# Fitting a small binder to the helical face of a bacterial toxin

How does a small protein grip a surface where greasy side chains sit among amides and charges? Covering the hydrophobic parts also takes water away from their polar neighbors, which then need new partners. That is the problem posed by a helix and its nearby loops on a bacterial PemK/MazF family toxin, from a type II toxin-antitoxin system.

The target sequence: MAEIRQGELYWCDLGEDDMRPVVVLQNDVVNASRLQTVIVAALTTKLGRSRAPGNVLLDLSEGDLPKQSVVNVSQIFTVHRDQLQTHIGQLSLIRVQQLLDGLWVLLEPRSLP

The starting design, an 81-residue minibinder: ESKVKTVRRNIKVDGKTYRVSAYSDPDKDESLITVINDGKMYTLDKKDAKQYSSIFRGFFNEKASKKAQKKAVKEFIKENQ

Computed backbone of the complex, before any changes:
């Protein structure tokens, strides 16, 4: 059984023949627990999505991804460990900090005027 | 356990707020600055430090003044117009 780590990239079976790269968001304390679900963010090759709030544009070949991609912080999923298929690679811990700051752009408490 | 050092600041310039995050992992000689304005994220890698020397100095130097950090953000804005 492969150990899942924060910032790792996997091909993920999202059901209905939907297979996409995802990045593991939850920390390694949780990853080492008995929890069978994993919180992930989906990636997209639609690079224009980098302009959406909080999204992070990755570099060419970063994380051993086959195509340059954007981490889409608005597409968060809870998946079962079994849905994480082929390991692709891993983002640096610095990039993990950045994408979590991007997610916080969407989640931080704010009021409409 | 990796030791990523982070510094986060909100810098207001001309009525707009810029959220600047500086991250470093000295074990891997990696550094990154993120600038967020209006939800838009800009990534400044250590390889770009020559172009953005003032912002790297302003956010990786713990003794840098708030005035120095504000000046660095103003220079960033001019370069990204």
């Amino acid at each position: 059984m492969a150990e899942i780590r924060q910032g790792e990239l996997y091909w993920c079976d999202l059901g209905e023949d939907d297979m996409r790269p995802v990045v593991v968001l939850q920390n390694d304390v949780v990853n080492a627990s008995r929890l069978q679900t994993v919180i992930v963010a989906a990636l997209t090759t639609k690079l224009g999505r980098s302009r959406a709030p909080g999204n992070v544009l990755l570099d060419l070949s970063e994380g051993d991804l086959p195509k340059q991609s954007v981490v889409n912080v608005s597409q968060i999923f809870t998946v079962h460990r079994d849905q994480l298929q082929t390991h692709i690679g891993q983002l640096s811990l610095i990039r993990v900090q950045q994408l979590l700051d991007g997610l916080w752009v969407l989640l931080e408490p704010r009021s409409l005027p | 356990e990796s030791k990523v050092k982070t510094v986060r600041r909100n810098i207001k310039v001309d009525g707009k707020t810029y959220r600047v995050s500086a991250y470093s992992d000295p074990d891997k000689d990696e550094s990154l600055i993120t600038v967020i304005n209006d939800g838009k994220m800009y990534t400044l890698d250590k390889k770009d430090a020559k172009q953005y020397s003032s912002i790297f100095r302003g956010f990786f130097n713990e003794k840098a003044s708030k005035k120095a950090q504000k000046k660095a953000v103003k220079e960033f804005i001019k370069e990204n117009q």

The binder lays a beta sheet against the target helix. Each round changes the best binder so far, the incumbent, and is judged against it. All structures and outcomes here are computed predictions, untested by experiment.

## 1. What does L32F do against the helix?

L32, on the binder's third strand, rests against target I94 and Q98. Phenylalanine ranks worse. The ring keeps those partners and reaches target R95, but the salt bridges from binder R8 to target D101 and binder R19 to target E108 disappear. The extra bulk may shift how the sheet sits.

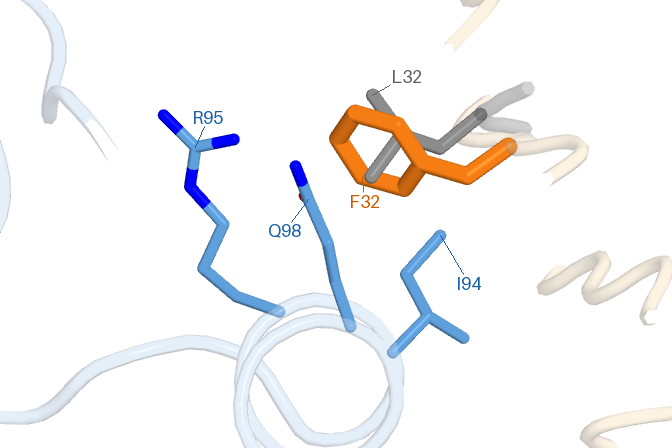
L32F beside target I94, R95 and Q98, with the old side chain gray, the new one orange and target residues blue. Throughout, dashed lines are the polar contacts of just the one model drawn; the discussion ignores those that don't recur across predictions.

## 2. How does a loop respond to G39E?

Binder G39 makes a backbone-to-backbone hydrogen bond with target G54. The change is computed to be unfavorable. Glutamate loses that bond and only brushes target R51 and P53. Glycine probably permits a backbone shape that glutamate adopts less easily.

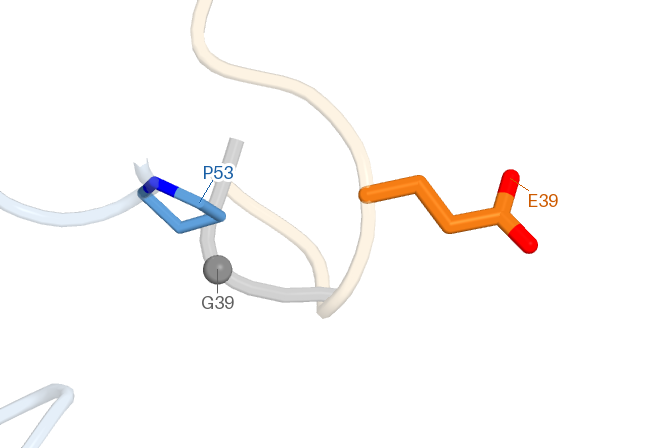
G39E near target P53, with the old binder overlaid on the new pose.

## 3. What follows from E30P?

E30, on the binder's third strand, grazes target S92 and I94. The result is a predicted loss. Proline makes no lasting target contact, and its constrained ring and missing backbone NH may disturb the strand.

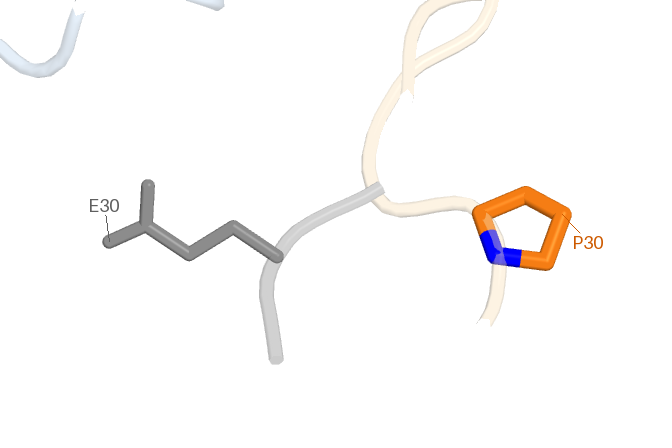
E30P, with the old binder overlaid on the new pose and no target residue close enough to draw.

## 4. How do R19H and D25V fare together?

On the binder's second strand, R19 forms a salt bridge with target E108, and D25 lies against target I94. The pair is predicted to be neutral and is not kept. Histidine hydrogen-bonds to E108 and valine still meets I94, so each may cover its predecessor's job, although nearby contacts rearrange.

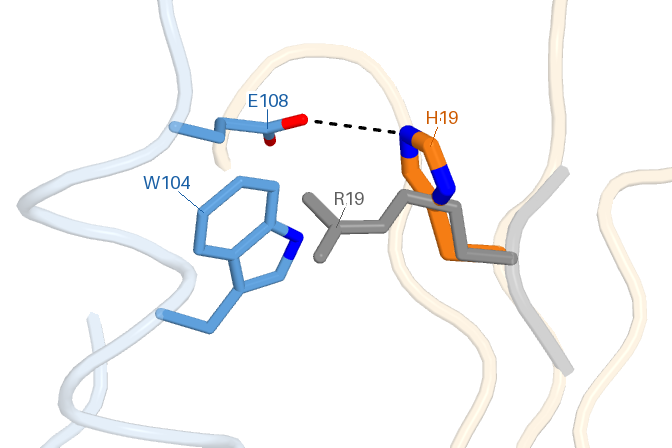
R19H with target W104 and E108, the old binder overlaid on the new pose.

## 5. What happens with R8Y and I36L?

R8, on the binder's first strand, hydrogen-bonds to target Q97 and pairs with the charge of D101. I36, on its third, touches target V105. This variant ranks far worse. It cannot be placed reliably on the target, so its contacts are unknown. Losing the charge or the strand-friendly isoleucine could be responsible.

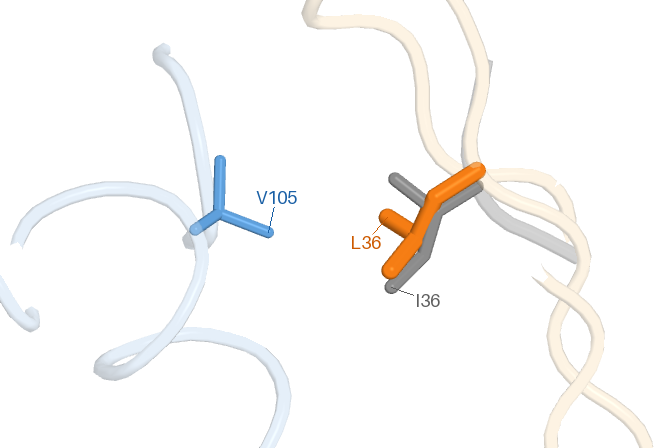
I36L near target V105, with the variant overlaid on the earlier design's pose.

## 6. Does S24E matter?

S24, on the binder's second strand, has only glancing contact with target I94. The change is predicted to be beneficial and enters the incumbent. Glutamate stays just as peripheral, while neighboring binder Y23 now leans on target D101. That adjustment may help, but the contacts offer no clear explanation.

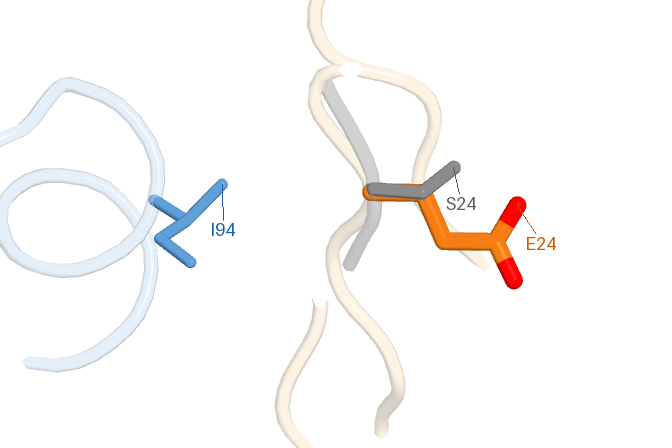
S24E beside target I94.

## 7. What comes of V4T with Y23F?

The binder's loop residue V4 touches target L93 and I94. Binder Y23 lies across target I94, Q97 and D101, hydrogen-bonding to the last. The predicted effect is strongly negative, and no reliable pose emerges. Phenylalanine lacks the hydroxyl that suits D101, and threonine brings a polar group to a greasy patch. Either or both could be the cause.

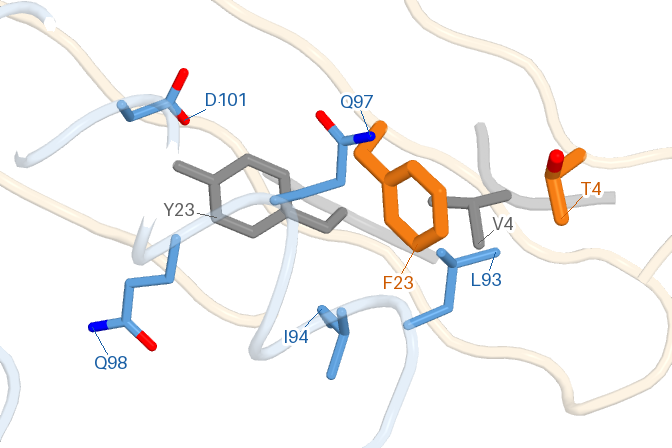
Y23F and V4T with target L93, I94, Q97, Q98 and D101.

## 8. What about V4L with E30D?

Binder V4 sits against target L93 and I94, while binder E30 skims target S92 and I94. The pair ranks better, and both changes carry forward. Leucine extends the contact to target Q97, and aspartate settles against I94. Fuller coverage of the helix is a plausible reason, though this round cannot divide the credit.

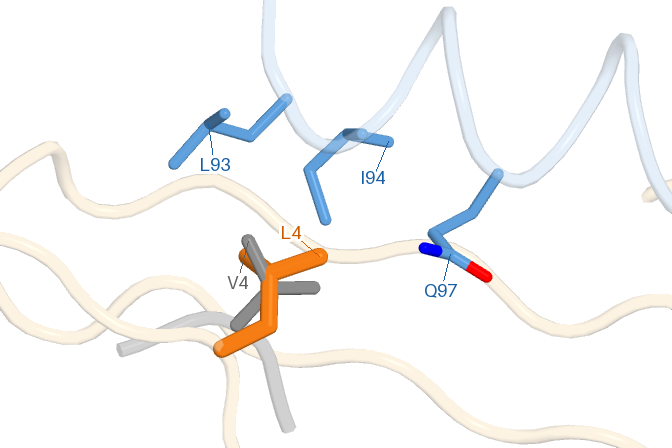
V4L with target L93, I94 and Q97.

## 9. Does I55L register from outside the interface?

I55, in the binder's second helix, has no persistent contact with the target. Leucine brings a predicted gain and joins the incumbent. It makes no steady contact either, though binder R8 regains a hydrogen bond to target Q97. Leucine generally suits helices better than isoleucine, so the benefit may come through the binder's own fold.

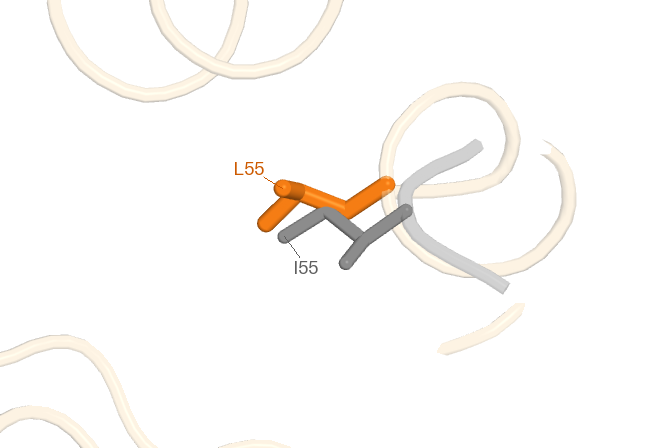
I55L, with no target residue close enough to draw.

## 10. What does trimming with L32A do?

Binder L32 still rests against target I94 and Q98. Alanine is computed to be highly unfavorable. It scarcely reaches either residue and probably leaves a gap. Together with round 1, this suggests a space that fits leucine better than a larger or smaller side chain.

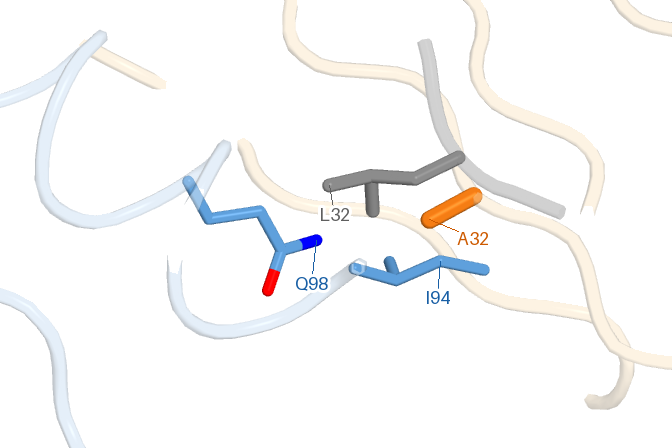
L32A with target I94 and Q98.

## 11. Where do S31R and T43V lead?

Binder S31, on strand three, grazes target I94, and binder T43, on strand four, now only brushes target Q98. The variant ranks level with the incumbent, which stays. Arginine remains marginal to the interface, and valine's closer contact with Q98 brings no evident advantage.

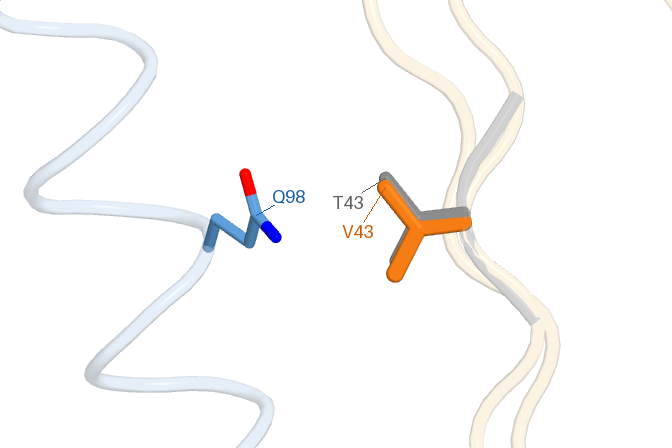
T43V beside target Q98.

## 12. How do S31A and T34N play out?

Binder S31 hardly meets target I94, whereas T34, on the same strand, both hydrogen-bonds to target D101 and presses against it. The outcome is a large predicted loss. Alanine stays peripheral, and asparagine keeps the hydrogen bond without the packing. Threonine's branched shape may matter, but two things have changed at once.

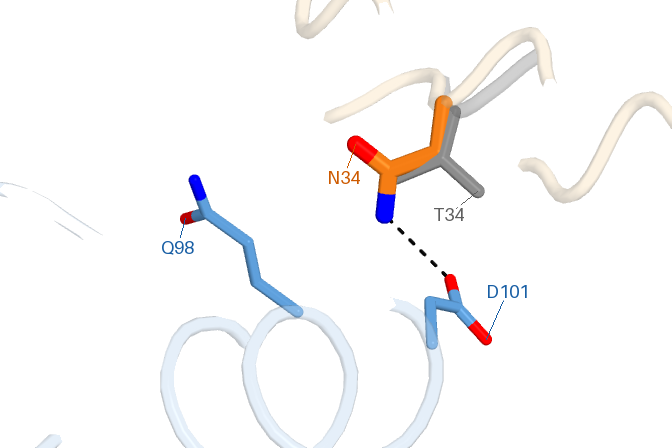
T34N with target Q98 and D101.

## 13. What if T34N comes with D30E?

In the incumbent, D30 lies against target I94, and T34 holds target D101. This pair is predicted to be strongly deleterious. Glutamate merely skims target S92 and I94, and asparagine again offers D101 only a hydrogen bond. Suspicion falls on the change shared with round 12.

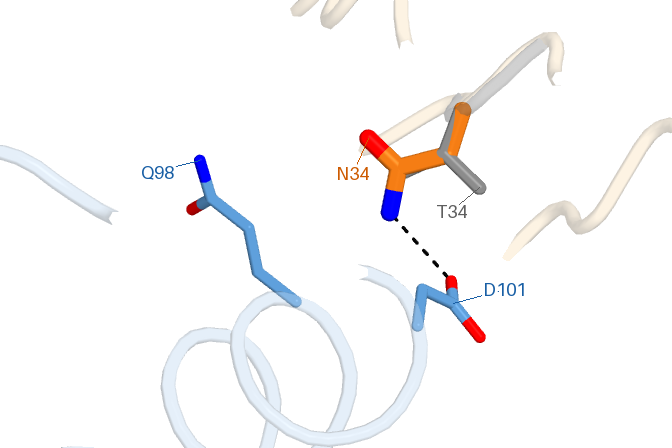
T34N in this variant, with target Q98 and D101.

## 14. What does D30E do alone?

Binder D30 starts out against target I94. Lengthening it is predicted to be neutral, and aspartate stays. Glutamate's contact with target S92 and I94 is faint, apparently at little cost. That points to T34N as the source of the previous loss, and to V4L as the likelier source of the gain in round 8.

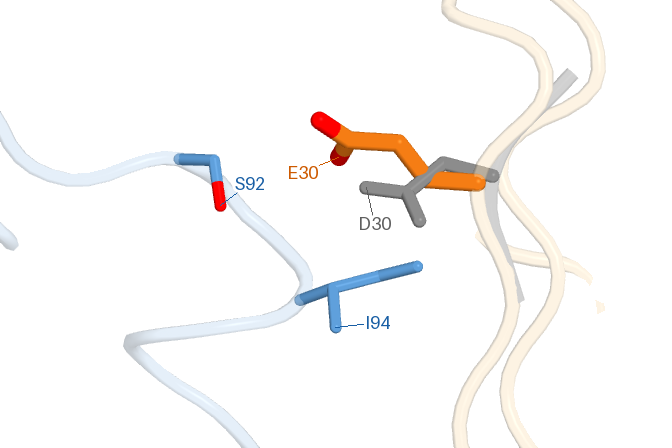
D30E with target S92 and I94.

## 15. How does T43S compare?

Binder T43 is only just in touch with target Q98. Serine ranks about the same and is not adopted. It does hydrogen-bond to Q98, but that bond may simply replace one to water.

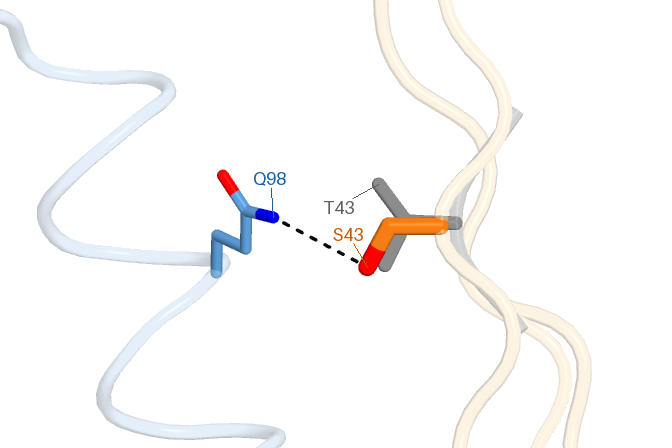
T43S beside target Q98.

## 16. What is the effect of R19F?

By now, binder R19 forms a salt bridge with target D101 and lies against target W104. Phenylalanine ranks far worse. It keeps the tryptophan contact but loses the bridge, suggesting that packing alone is not enough here.

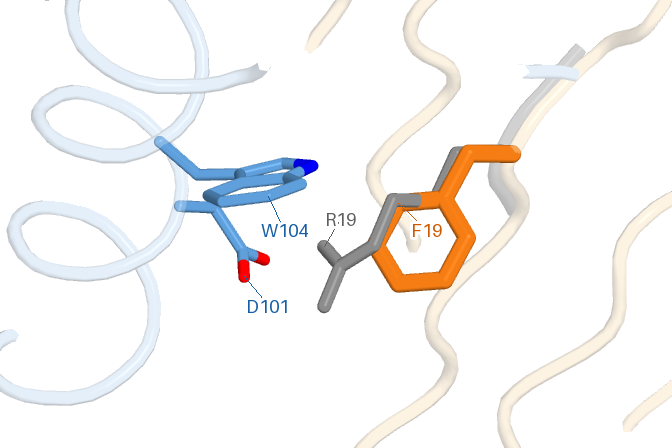
R19F with target D101 and W104.

## 17. How does the polar change R19Q fare?

Glutamine replaces the same binder arginine, the partner of target D101 and W104. The predicted effect is strongly negative. The new residue only grazes target E108, and binder T34 loses its hold on D101, although binder R8 picks up a salt bridge there. Position 19 seems to need a firm polar link to a target acid, which histidine keeps in round 4.

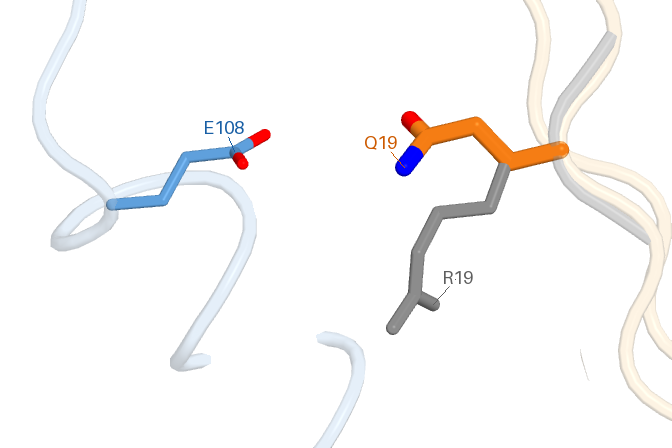
R19Q near target E108, with the old binder overlaid on the new pose.

## 18. What does D38T do in its loop?

Binder D38 forms a salt bridge with target R110. Threonine produces a large predicted loss. It has no stable target contact, binder R19 leaves target W104, and binder T34 leaves target D101. New salt bridges elsewhere do not compensate, so the aspartate may help position the whole sheet.

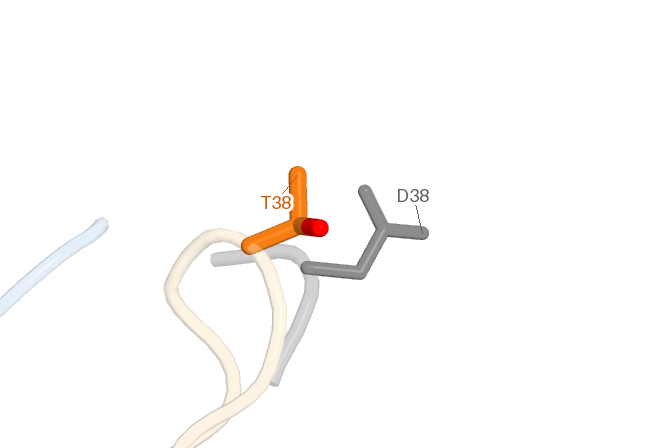
D38T, with the old binder overlaid on the new pose and no target residue close enough to draw.

## What this target wants

The best design carries V4L, S24E, E30D and I55L. It ranks far better than the start, and its interface is predicted with confidence.

Its sequence: ESKLKTVRRNIKVDGKTYRVSAYEDPDKDDSLITVINDGKMYTLDKKDAKQYSSLFRGFFNEKASKKAQKKAVKEFIKENQ

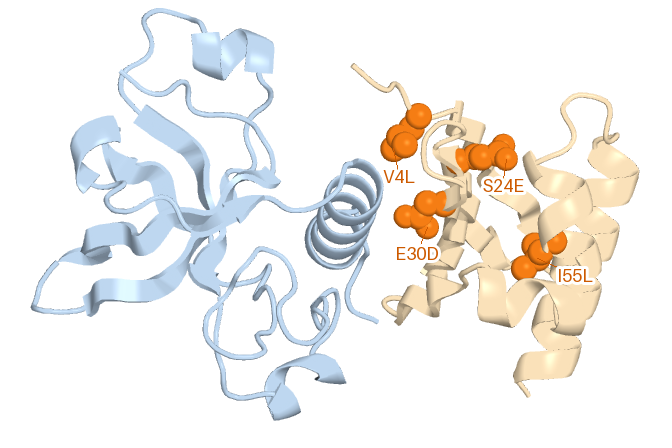
The final complex, with the target pale blue, the binder pale orange and side chains that differ from the start as orange spheres.

The predictions favor well-sized hydrophobic side chains along the target helix. Leucine at binder position 4 covers target L93 and I94, and leucine at 32 meets target I94 and Q98. Binder I36 and M41 cover target V105, though neither is tested alone.

Around target D101, they favor residues that combine a polar bond with packing: arginine at binder position 19, threonine at 34 and, less certainly, tyrosine at 23. Binder R8 supplies a hydrogen bond to target Q97. In the binder's loop, the preferences are aspartate at 38, facing target R110, and glycine at 39. Binder E24 and L55 are favored despite little or no direct contact.

Binder position 43 appears tolerant of small side chains, and 30 accepts either acid. The predictions argue against proline at 30, a larger or smaller residue at 32, asparagine at 34, and changes that leave 19 or 38 without a charged partner on the target.